Interviewer: The starting design is a 67-residue minibinder against the lichenan-specific phosphotransferase enzyme IIA component from Bacillota.

Target: MDNRLEQVAMKIILKAGDARENIKAAINCLSKNDKLGYEKEMKEAKENIRQAHASQTQIIQEEATGAAISPTLLFIHAQDTLMTIMSEKNLVENMYMLYNSLEERINKLEGNSCE

Starting binder: DSEEEILSAARQYALLIFLLVDNPDVMTDEEARTDIEILREASKSPEGRRALAWGIREYRAFRRAQQ

Predicted structure:
Amino acid sequence: MDNRLEQVAMKIILKAGDARENIKAAINCLSKNDKLGYEKEMKEAKENIRQAHASQTQIIQEEATGAAISPTLLFIHAQDTLMTIMSEKNLVENMYMLYNSLEERINKLEGNSCE
Amino acid sequence: DSEEEILSAARQYALLIFLLVDNPDVMTDEEARTDIEILREASKSPEGRRALAWGIREYRAFRRAQQ
């Protein structure tokens, strides 16, 4: 029981950490105007988040056939970490939208200045 | 059966809601259907509805902190 929850919690934490590194790499790509690199890193971040979620969902589905799971501090931490990383992903996606909007405005200004 | 178990379920439902509402692109269509089915099943019992109500409150609090 404890070993299973700890294994799931560890997987969630590791995958959330990998997603965080992907998000950081995506921001670095964006700072270099590397949109393909940004998209690749964000896609990997989303896959890492998906795998973390799948591990938690499997536990929920198995619990439906038996007794409820008593949470451990590590498992609670893992859930909080995953929600935090998803919030960071959403923020970076909003930054990308802002980046594209500003890039478009700059292109218009450069077009005007070129006559 | 305990308050602790209801609160644990509520936290899980908050996560599922956050995925479905704010992060649908990290799930396959099948995973999203499974999450919806989990929430629908929870709504069928008084204990599940209580946990779901608490989970909705936790989601709203988390989203507000996300500003």
């Amino acid at each position: 029981m404890d070993n299973r929850l700890e294994q799931v919690a560890m997987k969630i934490i590791l995958k959330a950490g990998d997603a965080r590194e992907n998000i950081k790499a995506a921001i670095n790509c964006l700072s270099k105007n590397d949109k393909l690199g940004y998209e690749k890193e964000m896609k990997e971040a989303k896959e890492n988040i998906r795998q973390a979620h799948a591990s938690q969902t499997q536990i929920i589905q198995e619990e439906a056939t038996g007794a409820a799971i008593s949470p451990t501090l590590l498992f609670i931490h893992a859930q909080d970490t995953l929600m935090t990383i998803m919030s960071e992903k959403n923020l970076v996606e909003n930054m990308y939208m802002l980046y594209n909007s500003l890039e478009e405005r700059i292109n218009k200004l450069e077009g005007n200045s070129c006559e | 059966d305990s308050e602790e178990e209801i609160l644990s379920a509520a936290r899980q439902y908050a996560l599922l809601i956050f995925l479905l509402v704010d992060n649908p692109d990290v799930m396959t269509d099948e995973e999203a259907r499974t999450d919806i089915e989990i929430l629908r099943e929870a709504s069928k019992s008084p204990e599940g509805r209580r946990a779901l109500a608490w989970g909705i409150r936790e989601y709203r609090a988390f989203r507000r902190a996300q500003q």

How does it sit?

Designer: It has three helices, but no reliable placement on the target. All structures and outcomes here are predictions, with no experimental measurements behind them.

Interviewer: Each trial mutates the baseline, the best binder so far. True or false: A14L+L19K+I38V boosts predicted affinity.

Designer: False; it goes down. This enlarges one side chain and charges another in helix 1, and shortens one in helix 2. Neither version docks convincingly, so contacts cannot say why.

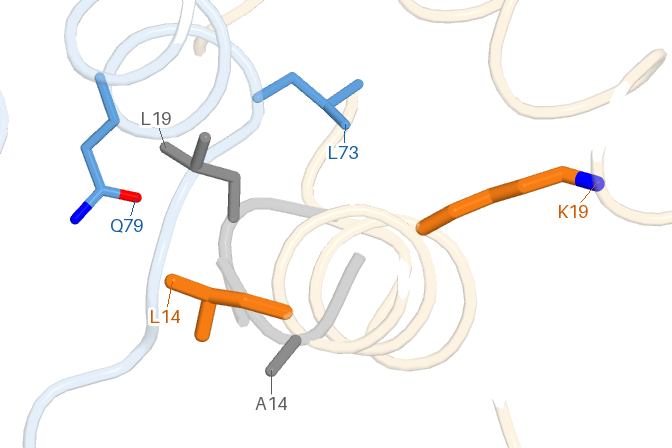
L19K and A14L near target L73 and Q79, with the old binder overlaid on the new pose, old side chains gray, new ones orange and target residues blue. Throughout, dashed lines are the polar contacts of just the one model drawn; some don't hold up in repeat predictions, and the text doesn't count them.

Interviewer: Is predicted binding preserved, improved or reduced following L19R+T34S?

Designer: Reduced, and the pose stays uncertain. Both trials put a positive charge at binder position 19, which may be unwelcome, but neither does so alone.

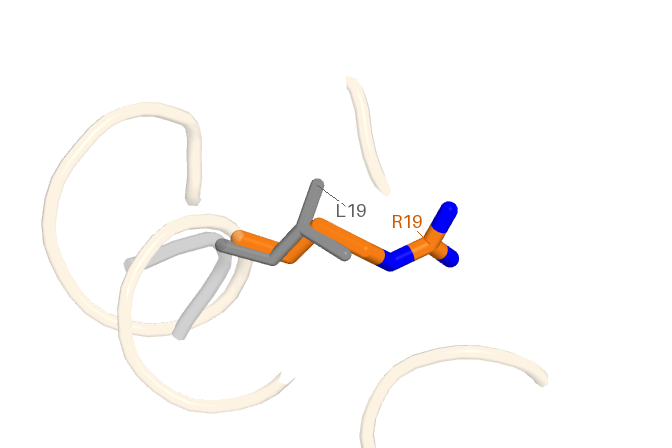
L19R, with the old binder overlaid on the new pose and no target residue close enough to draw.

Interviewer: Would L19V hurt how the binder sticks?

Designer: No, likely no real effect. Valine keeps the position hydrophobic with a shorter side chain, and the placement remains unresolved. The baseline stays.

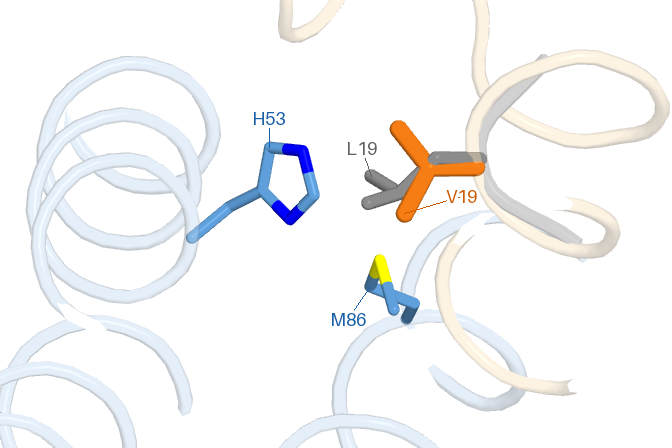
L19V with target H53 and M86.

Interviewer: Does E31D+D35E raise, lower or preserve binding?

Designer: The prediction is that it lowers it. Both helix 2 residues stay acidic, one shorter and one longer. Reach may matter, though there is no dependable pose to check.

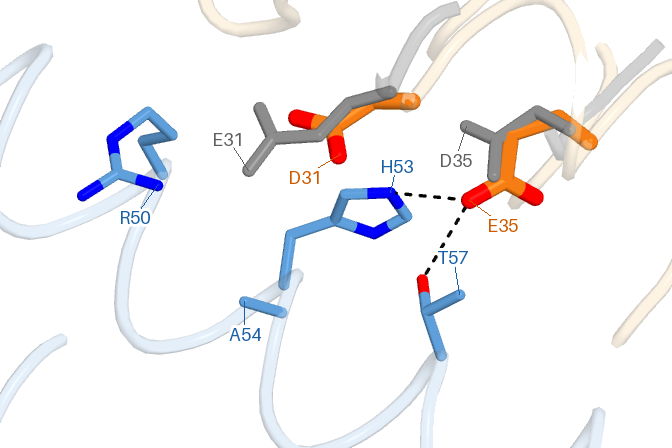
D35E and E31D with target R50, H53, A54 and T57.

Interviewer: How does V26L stack up against the baseline?

Designer: Behind it in predicted binding. It enlarges a hydrophobic side chain in the loop after helix 1, and docking is still too uncertain to show a cause.

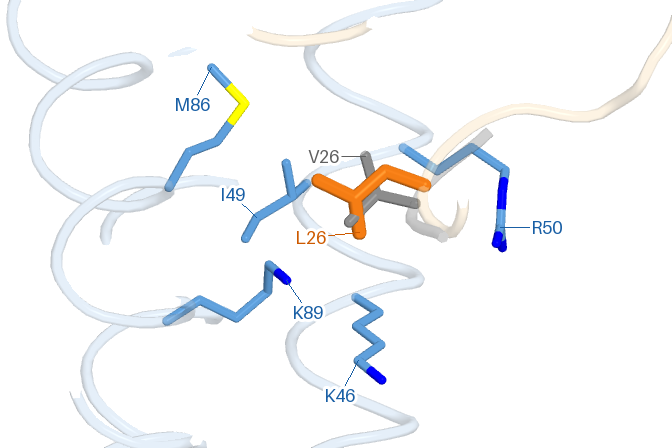
V26L with target K46, I49, R50, M86 and K89.

Interviewer: True or false: F18E strengthens binding.

Designer: False; predicted affinity falls. Trading an aromatic ring on helix 1 for a charge could remove useful hydrophobic surface, but without a settled pose that is an inference.

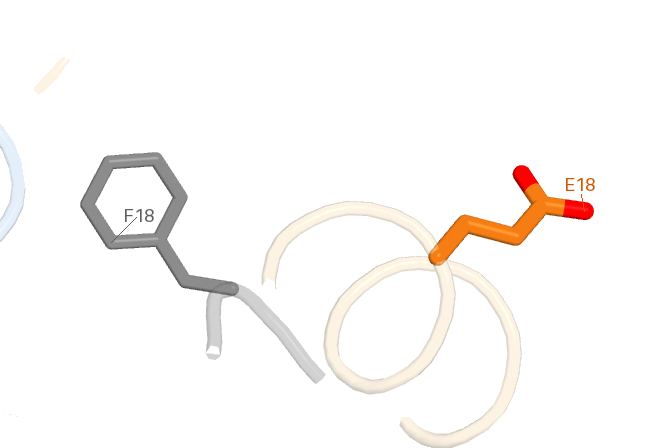
F18E, with the old binder overlaid on the new pose and no target residue close enough to draw.

Interviewer: Is binding preserved, improved or reduced with L19T+Q66H?

Designer: Improved, by the prediction, and a credible pose appears. Binder T19 rests against target H53 and M86, while H66, near the end of helix 3, just grazes target S87. Neither mutation can be credited alone. Both enter the baseline.

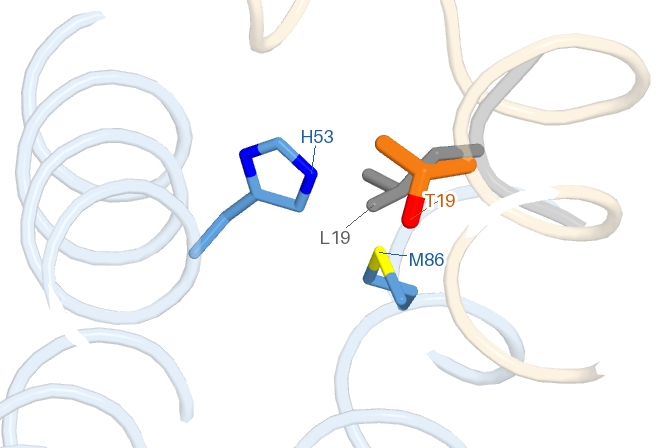
L19T with target H53 and M86.

Interviewer: Would R33E hurt binding?

Designer: No, it should help, actually. Neither side chain at this helix 2 position makes lasting contact with the target, so contacts do not explain the gain. The charge reversal might act on the binder's own fold or overall electrostatics. E33 is kept.

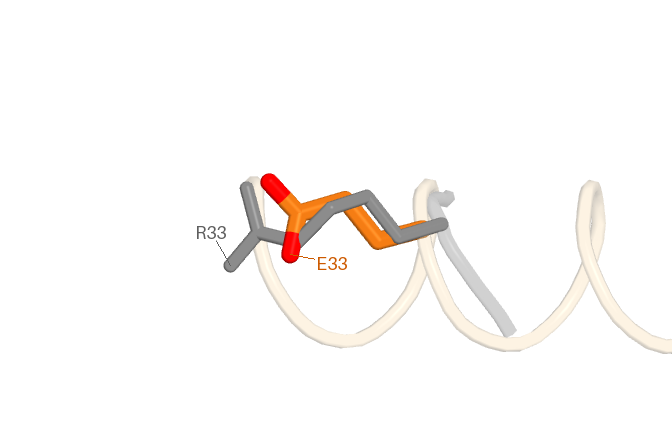
R33E, with no target residue close enough to draw.

Interviewer: Does D35N+F62Y raise, lower or preserve binding?

Designer: It lowers predicted binding sharply, and the defined pose is lost. In the baseline, binder D35 hydrogen-bonds to target H53 and T57, and F62 on helix 3 lies against target M83 and S87. Asparagine removes a charge from those hydrogen bonds, while tyrosine adds a hydroxyl to a partly greasy contact. Either could be responsible.

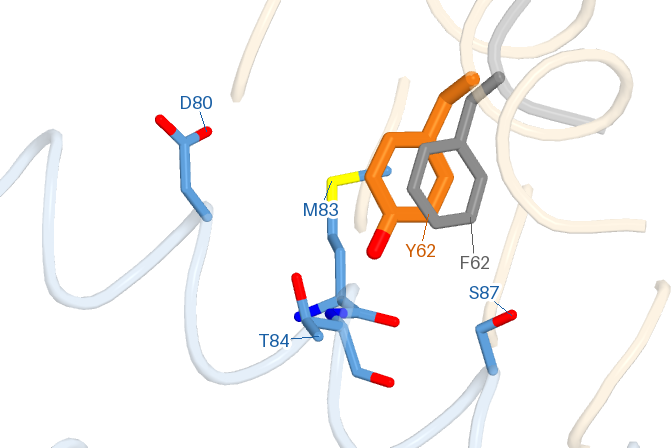
F62Y with target D80, M83, T84 and S87.

Interviewer: How does T19L+M27L+D35H compare with the baseline?

Designer: Far behind it in the predictions. Binder L19 touches target H53 and M86, as threonine does, but L27 in the loop loses methionine's contact with target H53. Binder H35 packs and hydrogen-bonds with that histidine, yet drops the bond to target T57. Elsewhere, binder L15 shifts from target Q56 to H53, and Y13 reaches target A64. Losing the aspartate is a plausible cause, though not an isolated one.

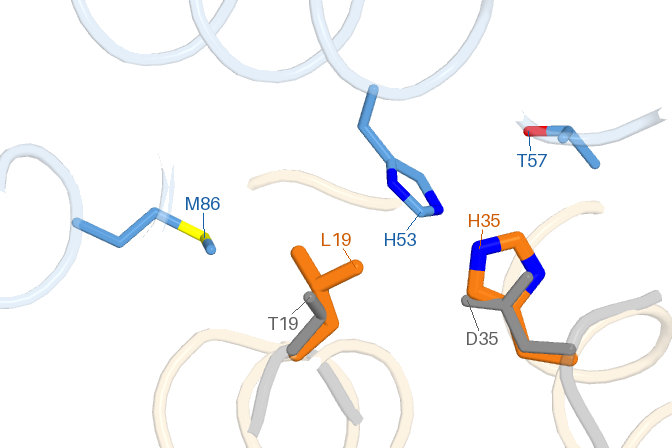
T19L and D35H with target H53, T57 and M86.

Interviewer: True or false: A9K+Q12R+M27L boosts affinity.

Designer: False; computed affinity drops steeply. On helix 1, K9 reaches target E63, where alanine makes no stable contact. R12 stays against target I60 and turns glutamine's hydrogen bond with target E63 into a salt bridge. L27 still touches target H53, and binder L15, T34 and D35 gain packing. These contacts look favorable and leave the loss unexplained.

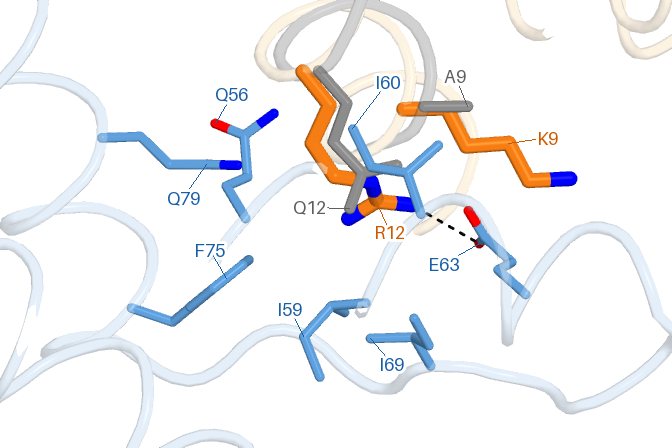
Q12R and A9K with target Q56, I59, I60, E63, I69, F75 and Q79.

Interviewer: Is binding preserved, improved or reduced after R11K?

Designer: Preserved, as modelled. Lysine on helix 1 keeps arginine's salt bridge to target D80 and adds packing against target I76 and D80. Binder L15 and T34 also pick up contacts, without a clear benefit. Either positive side chain seems to serve, and the baseline keeps R11.

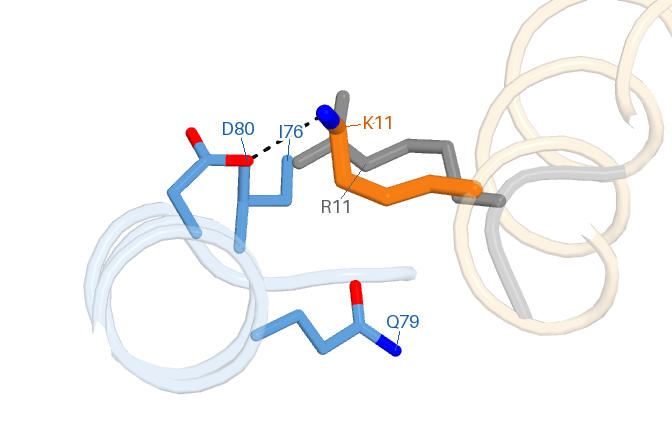
R11K with target I76, Q79 and D80.

Interviewer: Would A9K+Q12R+T19L hurt binding?

Designer: No, it is predicted to help. Binder K9 again meets target E63, and R12 forms the salt bridge while lying along target I60, E63 and Q79. L19 keeps threonine's partners, target H53 and M86. Binder E41 gains target T65, although S8, L15 and M27 each give up some packing.

The same positive pair fares badly alongside T19 and L27, so its value appears to depend on the surrounding residues. All three mutations carry forward.

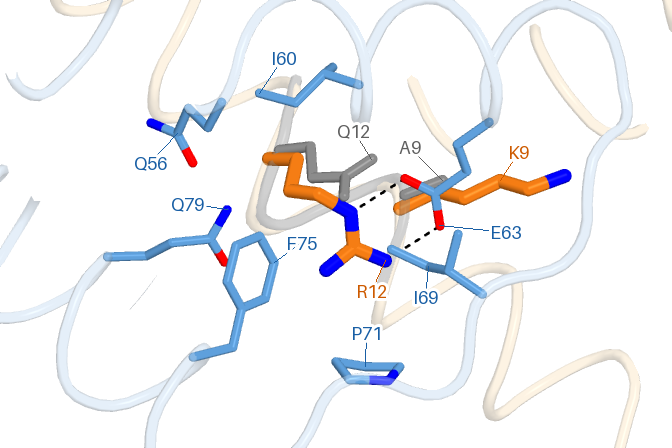
Q12R and A9K with target Q56, I60, E63, I69, P71, F75 and Q79.

Interviewer: Does L19T on this baseline raise, lower or preserve binding?

Designer: It lowers it greatly, the prediction says. Threonine still touches target H53 and M86 and even adds a hydrogen bond to the histidine. Binder S8, R11 and L15 gain contacts, but R12 loses its packing on target E63, and E41 leaves target T65.

This isolates position 19. With K9 and R12 present, leucine is preferred, perhaps because its bulk seats helix 1 better for them. The preference looks conditional, since threonine is part of the earlier gain. L19 stays.

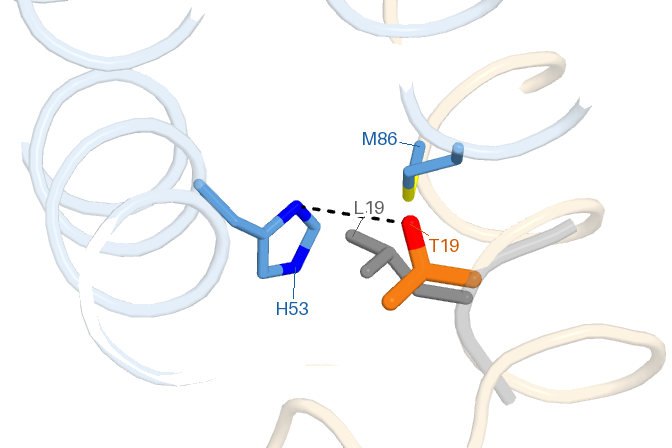
L19T with target H53 and M86.

Interviewer: How does R11K+M27L+S43A stack up?

Designer: Ahead of the baseline in predicted binding. Binder K11 keeps the salt bridge to target D80 and adds contact with target I76. L27, like methionine, only brushes target R50 and H53, and position 43 makes no persistent contact either way. Binder N23 loses a hydrogen bond to target N90, and V26 loses packing on target K89.

The contacts offer no clear explanation. Alanine may stabilize helix 2, but the credit cannot be divided. All three are kept.

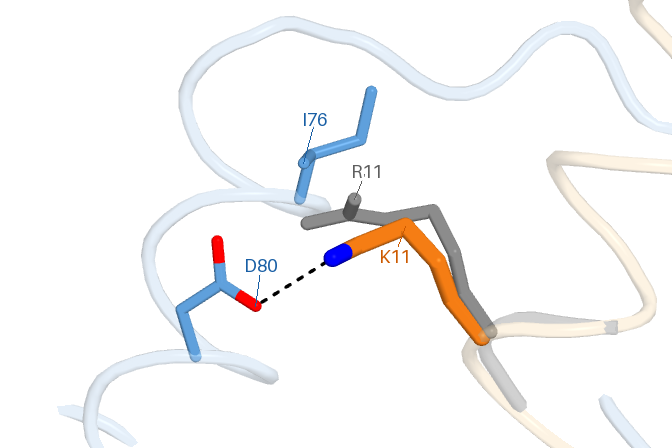
R11K with target I76 and D80.

Interviewer: True or false: R12H+D35H+H66T boosts affinity.

Designer: False; predicted affinity plunges and the pose becomes unreliable. Histidine is shorter than arginine and mostly neutral, so it is a poor replacement in binder R12's salt bridge to target E63. The trial also replaces D35, hydrogen-bonded to target H53, and H66, which now rests on target S87. Any of these could contribute, and none is kept.

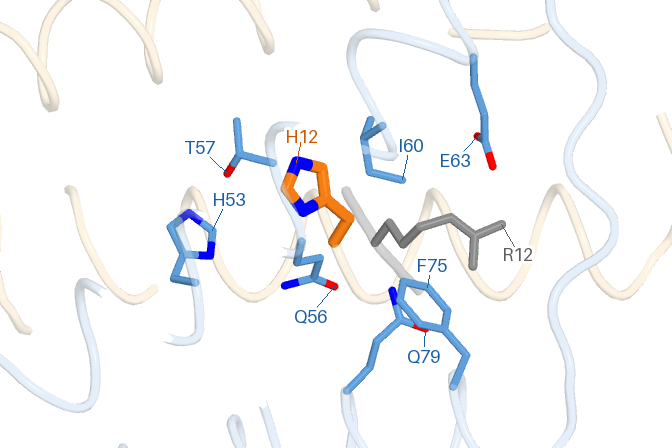
R12H with target H53, Q56, T57, I60, E63, F75 and Q79.

Interviewer: Which design comes out best overall?

Designer: The one carrying A9K+R11K+Q12R+M27L+R33E+S43A+Q66H, with position 19 back at leucine. It has a confident modelled interface and is predicted to bind far better than the start.

Final binder: DSEEEILSKAKRYALLIFLLVDNPDVLTDEEAETDIEILREAAKSPEGRRALAWGIREYRAFRRAHQ

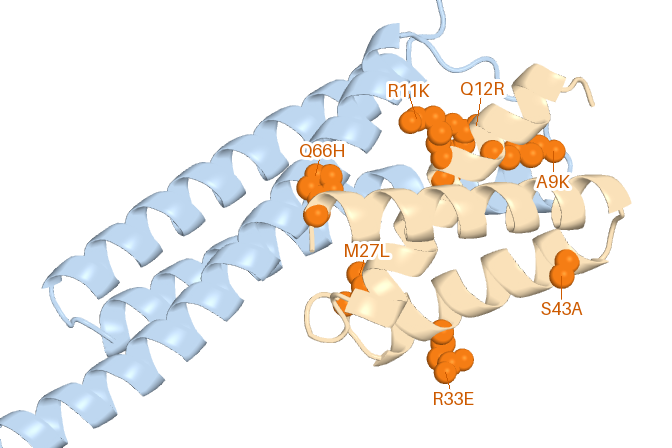
The final complex, with the target pale blue, the binder pale orange and side chains that differ from the start as orange spheres.

Interviewer: What does this target want from a binder?

Designer: The predictions favor a hydrophobic center with matched charges around it, laid across the target's helices. Binder L15, F18 and F62 cover target M83, L16 and I38 meet target I60, and L19 lies against target H53 and M86. F62 and H66 on helix 3 reach target S87.

Long positive side chains suit the target's acids: binder K9 and R12 at target E63, in company with L19, and lysine or arginine at position 11 for target D80. The target's basic patch takes acids, with binder D25 pairing with target K46 and K89, and E31 with target R50. Binder V26 packs beside them on target I49, and D35 hydrogen-bonds to target H53. Away from the interface, glutamate is favored over arginine at position 33.

The predictions argue against glutamate at binder position 18, leucine at 26, and threonine at 19 once K9 and R12 are present. Positive charge at 19 and any replacement of D35 also warrant caution, although those appear only alongside other mutations. An added hydrogen bond or salt bridge does not by itself ensure better predicted binding.